# Mutating a helical minibinder against a Leptotrichiaceae peptidoglycan domain protein

The target is a peptidoglycan domain protein from Leptotrichiaceae, or possibly one domain of it: MNRFDKIFSFMLAVEGGYTNDKNDKGGETTWGVTKDEARRNGYNGSMKNLTQDFAKRILEKDYYLKNRLNEVKNDKVALSICDWSFNSGKWATKKAQVTLNRYFGYNLVVDGIFGSKTIKALNEVEEQGKSEEFLRDYHSIQRKFYHSIVEYNPTQKVFLTGWLNRVDRKEKYLKEMV

The starting design is a minibinder of 69 residues: DDEEMEKMLRELEKLQKKMKASGKPTESEKNQFERMFDKLFNKAEKAGNKVLLDILMQFEVYLEEAFRQ

In silico complex, binder last:
């Protein structure tokens, strides 16, 4: 099972299949893929019929490969960043750069674009045996980010428990990875 | 410097008000706002300006909401 297969397996465990929550601004989703994402990738059918294979290709292209996560040496770091990018896009990659600057002494431009300097920094943290520290700090920042969303927009409070539970489930999944 | 960052904050606030008033900000306006935010955030981080970083969190939430849709 390659690395993205592990990432997609985690996503399936937490997303489930088809959903259509009227209060979720993503609307209809299947396998974590919104209708808008599916349409942009050439899928014109019913969301209930979106296959896992099609969803997997979209998620791999737009979140894993686009962010160069295939070049990150540590599987757990790549999974964690990929997972958060499903929900928050550039904020996941920006906050990874913040984590590196604040806790690991880097001076990266925080723009959410994973260029050679960011990839090199993530891999240097791994070479120093410090990727578990990175993940701890990165997930702390992720939880703080979710709390601040609700602080400034209380209408989002209904989603907070779910967002925090996903971080907890991600951490459990990462702990069990070899 | 502190005075430059304060001017940048006021310009960011001005653009946010313009985008909210239009109700339908253009893609160009969203990109300009993100670039201005990123520039100010990076200056505040480098300066260790915790007060400004706390103020900027409101703009982080606004950006997340505006671009999540």
């Amino acid at each position: 099972m390659n690395r993205f297969d592990k990432i997609f397996s985690f996503m399936l465990a937490v997303e489930g299949g088809y959903t259509n929550d009227k209060n979720d601004k993503g609307g209809e989703t299947t396998w974590g893929v919104t209708k808008d994402e599916a349409r942009r990738n050439g899928y014109n059918g019913s969301m209930k019929n979106l296959t896992q294979d099609f969803a997997k290709r979209i998620l791999e292209k737009d979140y894993y490969l686009k962010n160069r996560l295939n070049e990150v040496k540590n599987d757990k770091v790549a999974l964690s960043i990929c997972d958060w990018s499903f929900n928050s896009g550039k904020w996941a990659t920006k906050k990874a750069q913040v984590t590196l600057n604040r806790y690991f002494g880097y001076n990266l431009v925080v723009d959410g674009i994973f260029g050679s300097k960011t990839i090199k920094a993530l891999n240097e943290v791994e070479e120093q045996g410090k990727s578990e520290e990175f993940l701890r700090d990165y997930h702390s920042i992720q939880r703080k980010f979710y709390h601040s969303i609700v602080e400034y927009n209380p209408t989002q409070k209904v989603f907070l428990t779910g967002w925090l539970n996903r971080v907890d489930r991600k951490e459990k999944y990462l702990k069990e990875m070899v | 410097d502190d005075e430059e960052m304060e001017k940048m904050l006021r310009e960011l606030e001005k653009l946010q008000k313009k985008m909210k008033a239009s109700g339908k900000p253009t893609e160009s306006e969203k990109n300009q706002f993100e670039r201005m935010f990123d520039k100010l955030f990076n200056k505040a981080e480098k300066a260790g300006n915790k007060v400004l970083l706390d103020i900027l969190m409101q703009f982080e939430v606004y950006l997340e909401e505006a671009f999540r849709q």

The binder meets the site with two helices. Helix 2 pairs acidic side chains with target Lys90, Lys94 and Arg102 and covers target Val98 and Val110. Helix 3 lies across a largely aromatic surface formed by target Trp91, Phe145, Ile149 and Tyr152.

All structures and binding effects described here are computed rather than measured. Each mutant is made from, and compared with, the best design so far, called the template.

## Asp38Asn and Glu60Asp

Asparagine in place of Asp38, with aspartate in place of Glu60, is predicted to be deleterious. In the template, Asp38 forms a salt bridge with target Lys94, while Glu60 pairs with target Lys95 and rests on target Trp91. Neutralizing one acid and shortening the other may weaken these pairings, but the mutant cannot be placed reliably, and neither mutation can be singled out.

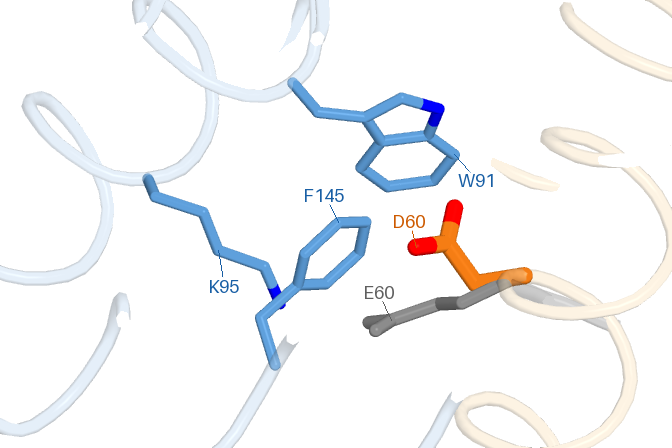
Aspartate in place of Glu60, overlaid on the template's pose near target Trp91, Lys95 and Phe145, with the old side chain gray, the new one orange and target residues blue. The close-ups each come from a single predicted structure, whose polar contacts are dashed; some don't hold up in repeat predictions, and the text doesn't count them.

## Val61Ile and Glu64His

With isoleucine in place of Val61 and histidine in place of Glu64, the modelled interface improves greatly. Val61, on helix 3, touches target Ile149 and Tyr152; isoleucine, one carbon larger, also reaches target Phe145 and Ser148. His64 keeps the glutamate's packing against target Trp91 and Phe145 and adds a hydrogen bond to target Ser88.

Elsewhere, binder Glu60 gains a hydrogen bond to target Trp91, while binder Phe37 loses contact with that ring. Fuller packing and the removal of a charge from an aromatic surface could both contribute. The pair is carried forward as the new template.

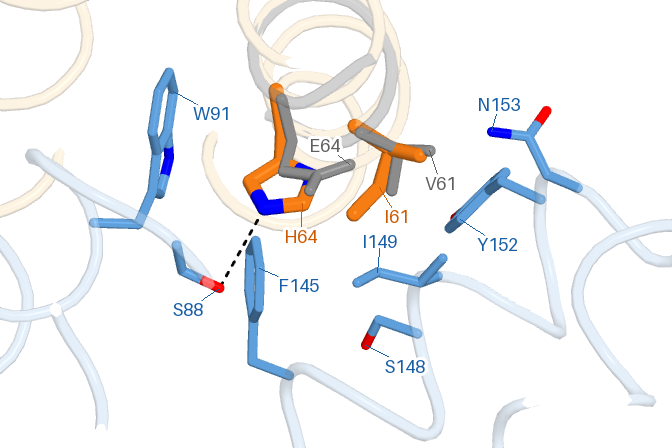
Isoleucine in place of Val61 and histidine in place of Glu64, with target Ser88, Trp91, Phe145, Ile149 and Tyr152.

## Glu65Lys

Lysine in place of Glu65 is expected to hurt badly. The glutamate only grazes target Ile149, Asn153 and Gln156, yet the mutant has no dependable binding position. The charge reversal may matter, but such light contacts do not explain the loss.

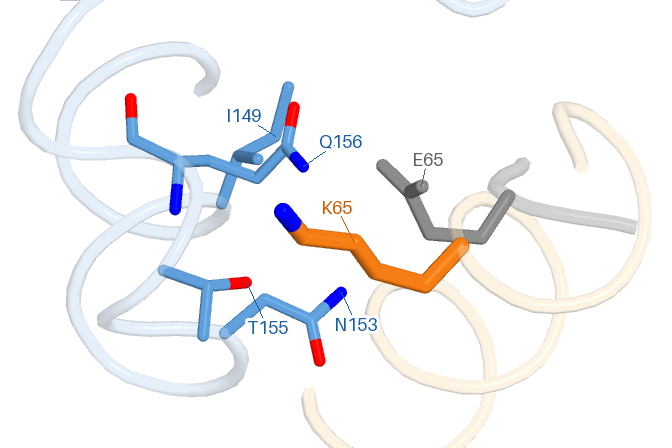
Lysine in place of Glu65, overlaid on the template's pose beside target Ile149, Asn153 and Gln156.

## Asp38Gly, Glu45Gln, Glu65Ala and Arg68Ser

A mutant with glycine in place of Asp38, glutamine in place of Glu45, alanine in place of Glu65 and serine in place of Arg68 is expected to be a much weaker binder. It lacks the acids that pair with target Lys94 and Arg102, and glycine may also loosen helix 2. Its placement is uncertain, so these explanations are tentative.

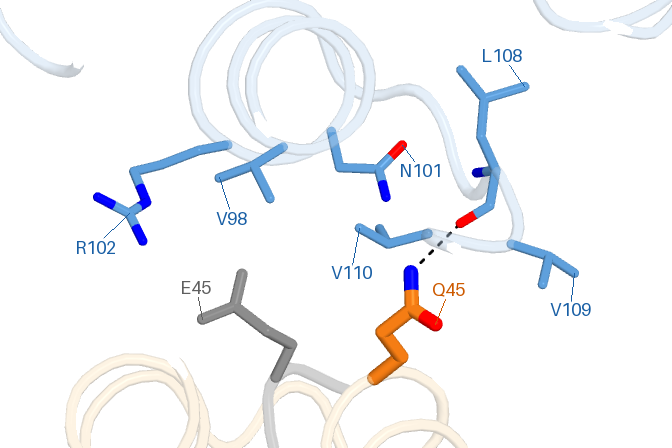
Glutamine in place of Glu45, with target Val98, Arg102 and Val110.

## Asn42Glu

Glutamate in place of Asn42 is predicted to be strongly deleterious. The asparagine, on helix 2, lies against target Val110 and hydrogen-bonds to its backbone. Glutamate is longer and, when charged, cannot donate a hydrogen bond, which may be why no convincing complex emerges.

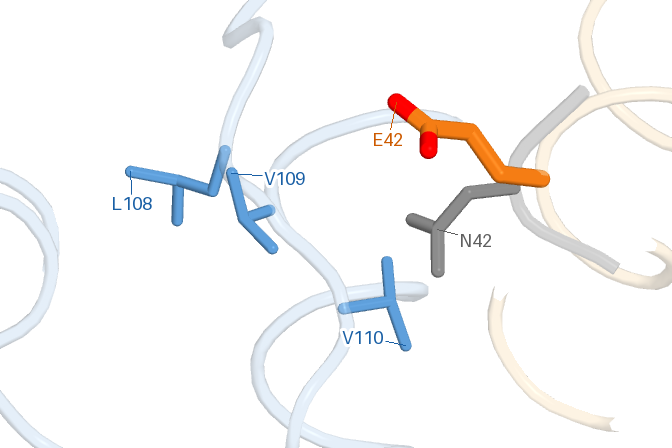
Glutamate in place of Asn42, beside target Leu108, Val109 and Val110.

## Glu45Tyr

The modelled interface deteriorates sharply with tyrosine in place of Glu45. A bulky, neutral ring cannot reproduce the salt bridge to target Arg102. That loss is a likely cause, although the mutant's own contacts are unresolved.

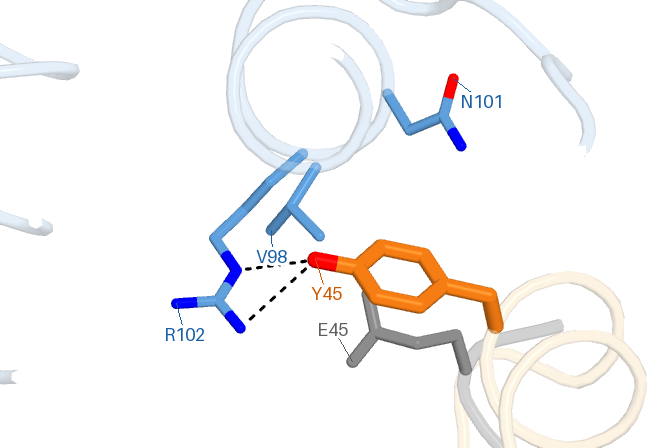
Tyrosine in place of Glu45, near target Val98, Asn101 and Arg102.

## Glu34Lys

Lysine in place of Glu34 is expected to weaken binding greatly. The glutamate bridges target Lys90 and Lys94, so the mutation would set a positive charge beside two others. Repulsion plausibly explains why the model finds no reliable fit.

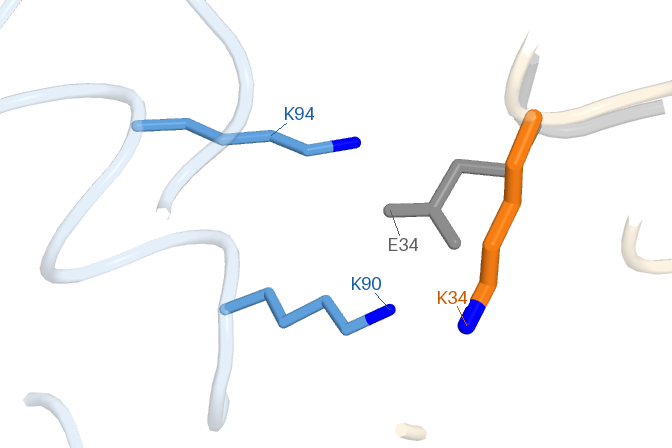
Lysine in place of Glu34, overlaid on the template's pose beside target Lys90 and Lys94.

## Glu34Arg, Phe41Leu, Leu63Glu and Glu65Asp

Together, arginine in place of Glu34, leucine in place of Phe41, glutamate in place of Leu63 and aspartate in place of Glu65 are predicted to be highly deleterious. The mutant's position is doubtful, but the old contacts suggest several causes. Arginine would face target Lys90 and Lys94, leucine offers target Val98 and Val110 less surface than phenylalanine, and Glu63 brings charge to a hydrophobic contact with target Trp91.

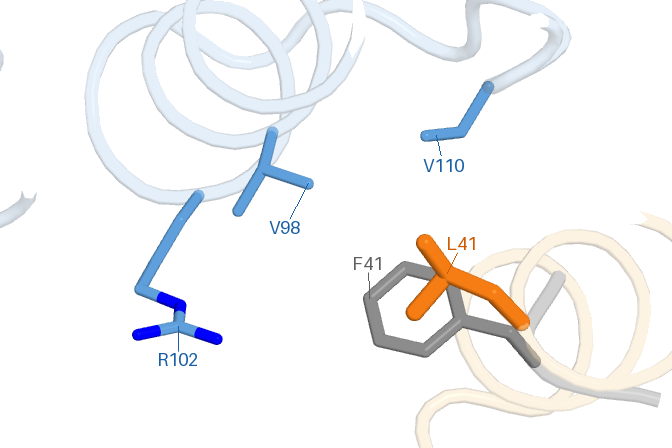
Leucine in place of Phe41, with target Val98, Arg102 and Val110.

## Glu34Ser and Glu65Arg

Serine in place of Glu34, with arginine in place of Glu65, is expected to hurt severely. Serine cannot form salt bridges with target Lys90 and Lys94, and arginine repeats the charge reversal at binder position 65. Either could account for the lack of a well-defined complex.

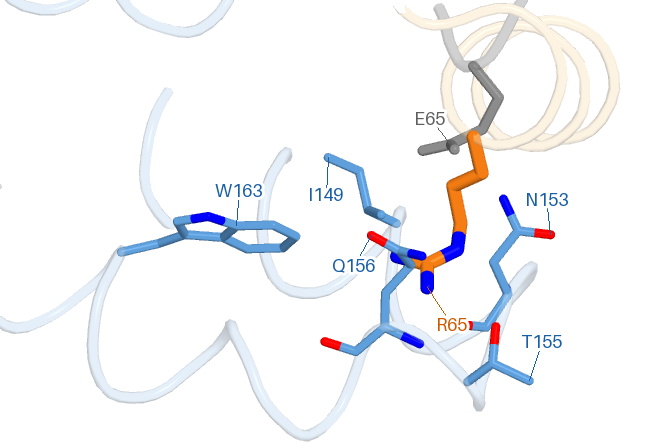
Arginine in place of Glu65, overlaid on the template's pose near target Asn153, Gln156 and Trp163.

## Met57Glu

Glutamate in place of Met57 is predicted to be beneficial. The methionine, on helix 3, lies against target Ser148 and Tyr152. Glutamate keeps only the tyrosine contact and sits near target Glu151, a like charge, so the contacts do not explain the gain. This mutant becomes the template.

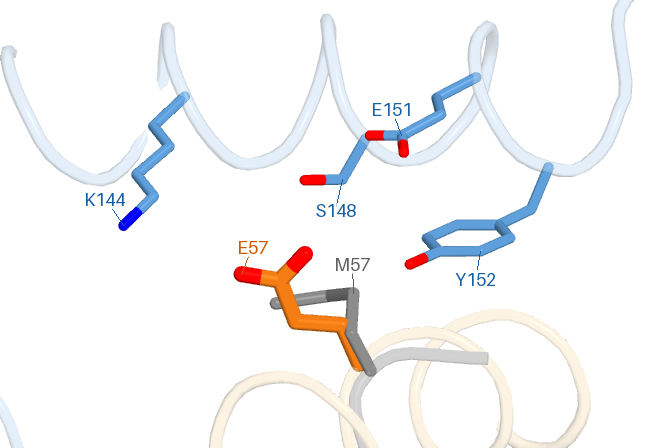
Glutamate in place of Met57, with target Lys144, Ser148, Glu151 and Tyr152.

## Lys46His, Gln58Leu, His64Ser and Phe67Ile

With histidine in place of Lys46, leucine in place of Gln58, serine in place of His64 and isoleucine in place of Phe67, the modelled interface deteriorates greatly. In the template, Lys46 merely brushes target Asn107, Gln58 rests on target Tyr152, and His64 and Phe67 both contact target Trp91. Removing those two rings may strip away useful packing, though no trustworthy placement is available to confirm it.

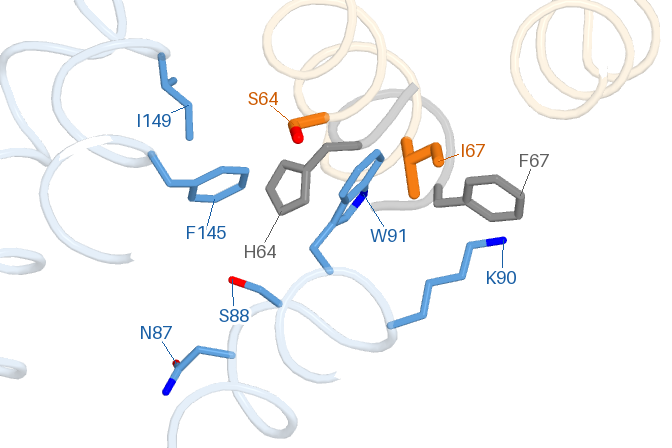
Serine in place of His64 and isoleucine in place of Phe67, with target Ser88, Lys90, Trp91 and Phe145.

## Asp54Lys, Gln58Pro, Glu60Asp and Arg68Met

Lysine in place of Asp54, proline in place of Gln58, aspartate in place of Glu60 and methionine in place of Arg68 are expected to give a stronger binder. All lie on helix 3. Met68 packs against target Ser88, whereas arginine only skims target Lys25, Asn87 and Gln156. Asp60 gives up packing on target Trp91 and Phe145 but keeps both the hydrogen bond to the tryptophan and the salt bridge to target Lys95.

Pro58 preserves contact with target Tyr152, despite proline's tendency to disturb helices, and binder position 54 stays peripheral. Binder Glu57 also gains a hydrogen bond to that tyrosine, and binder Phe67 reaches target Lys90. No single mutation can take the credit, and all four enter the template.

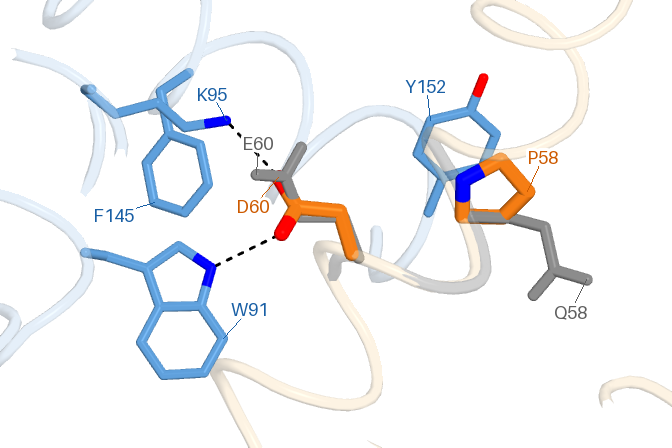
Aspartate in place of Glu60 and proline in place of Gln58, with target Trp91, Lys95, Phe145 and Tyr152.

## Asp60Phe

Phenylalanine in place of Asp60 is predicted to be very deleterious. The ring packs against target Trp91, Lys95 and Phe145, but the aspartate's hydrogen bond and salt bridge disappear. Binder His64, Glu65 and Phe67 lose contacts too. Added hydrophobic surface apparently cannot replace the polar pairing here.

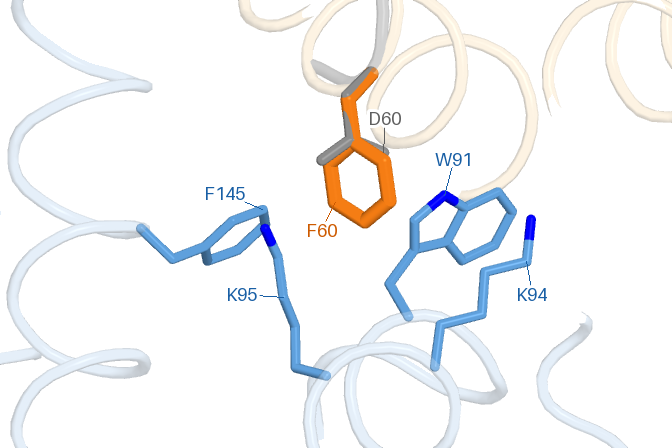
Phenylalanine in place of Asp60, with target Trp91, Lys95 and Phe145.

## Asp60Met and His64Phe

Methionine in place of Asp60, with phenylalanine in place of His64, is expected to make a far weaker binder. Met60 touches target Phe145, and Phe64 extends the histidine's packing to target Ile149. However, the hydrogen bonds to target Ser88 and Trp91 and the salt bridge to target Lys95 are gone, and binder Ile61 loses target Phe145. Again, this aromatic surface seems to need some polar partners.

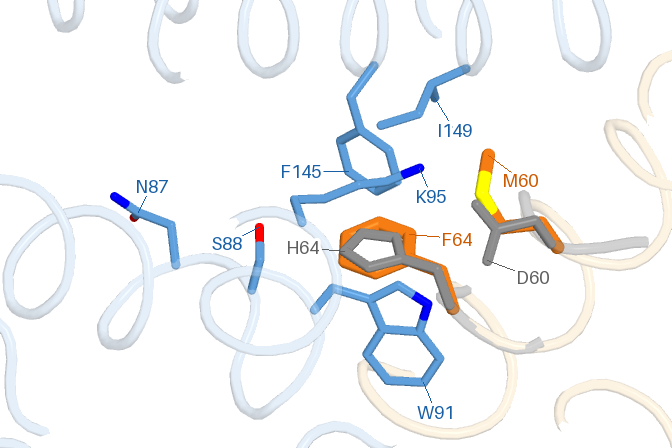
Phenylalanine in place of His64 and methionine in place of Asp60, with target Ser88, Trp91, Lys95 and Phe145.

## Lys20Ile, Asp60Glu, Ile61Ala and His64Pro

The modelled interface deteriorates severely with isoleucine in place of Lys20, glutamate in place of Asp60, alanine in place of Ile61 and proline in place of His64. Position 20, on helix 1, makes no lasting target contact in either form. Glu60 keeps the salt bridge to target Lys95, but Ala61 retains only target Tyr152, Pro64 disengages, and the binder shifts. Since earlier templates accommodate Glu60, lost packing at positions 61 and 64 is the likelier cause.

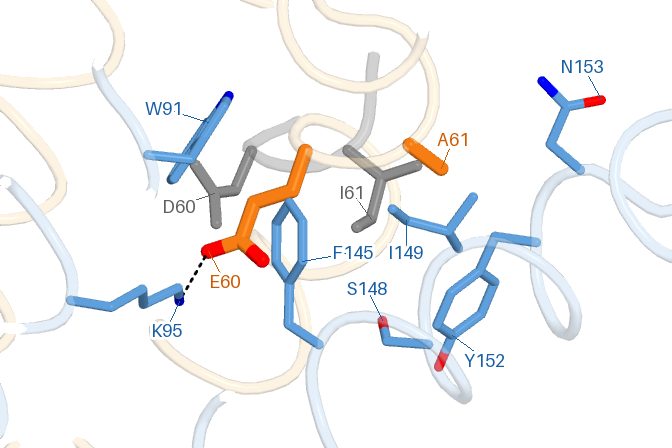
Alanine in place of Ile61 and glutamate in place of Asp60, with target Trp91, Lys95, Phe145, Ile149 and Tyr152.

## Asp38Asn

Asparagine in place of Asp38 is predicted to be neutral. A hydrogen bond to target Lys94 replaces the salt bridge and appears to suffice. This mutant contains both Asn38 and Asp60, the pair expected to hurt the starting design, which suggests that their effect depends on the surrounding sequence. The template keeps Asp38.

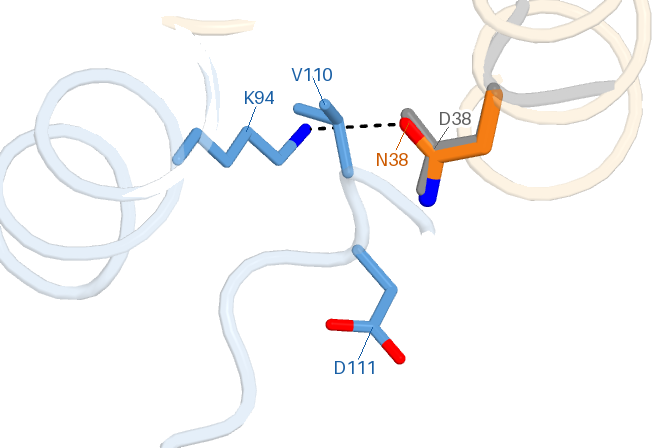
Asparagine in place of Asp38, with target Lys94, Val110 and Asp111.

## Phe33Ala, Glu34Asp, Glu57Lys and Glu65Leu

Alanine in place of Phe33, aspartate in place of Glu34, lysine in place of Glu57 and leucine in place of Glu65 leave predicted binding essentially unchanged. Binder position 33 has no persistent target contact, and Asp34 preserves the salt bridges to target Lys90 and Lys94. Lys57 still rests on target Tyr152, without the hydrogen bond. Leu65 trades a hydrogen bond to target Gln156 for packing on target Asn153. These mutations are not carried forward.

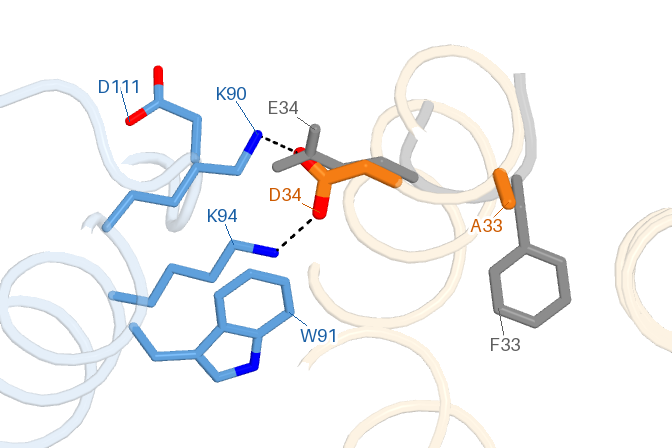
Aspartate in place of Glu34 and alanine in place of Phe33, with target Lys90, Trp91 and Lys94.

## The resulting design

The best design combines Lys54, Glu57, Pro58, Asp60, Ile61, His64 and Met68, and is expected to be a much stronger binder than the starting design: DDEEMEKMLRELEKLQKKMKASGKPTESEKNQFERMFDKLFNKAEKAGNKVLLKILEPFDIYLHEAFMQ

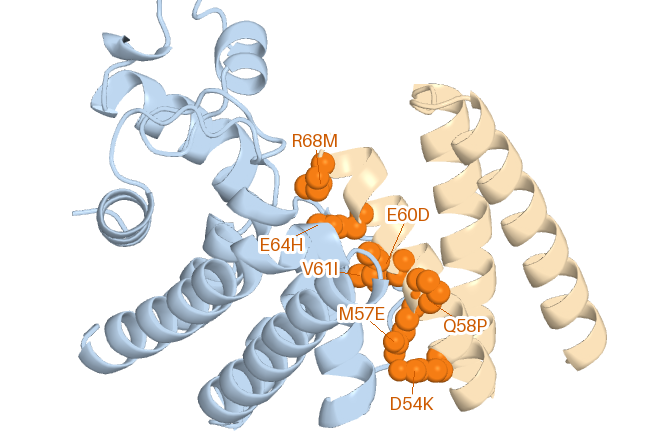
The whole final complex, with the target pale blue, the binder pale orange and side chains that differ from the start as orange spheres.

## What the predictions favor

On binder helix 2, the predictions favor an acid at position 34 for target Lys90 and Lys94, and glutamate at 45 for target Arg102. Binder Phe41 covers target Val98 and Val110, while binder Asn42 bonds to the latter's backbone. Position 38 accepts aspartate or asparagine in the final design.

On helix 3, they favor packing combined with specific polar bonds: an acid at 60 for target Trp91 and Lys95, isoleucine at 61 against target Phe145, Ile149 and Tyr152, and histidine at 64 to pair ring packing with a hydrogen bond to target Ser88. Binder Leu63, Phe67 and Met68 add nonpolar contacts, though none is tested alone. At 57, glutamate is preferred to methionine.

The predictions disfavor positive charge at binder positions 34 and 65, glutamate at 42, tyrosine at 45 and hydrophobic replacements for the acid at 60. Combined mutants also argue against smaller side chains at 61 and 64.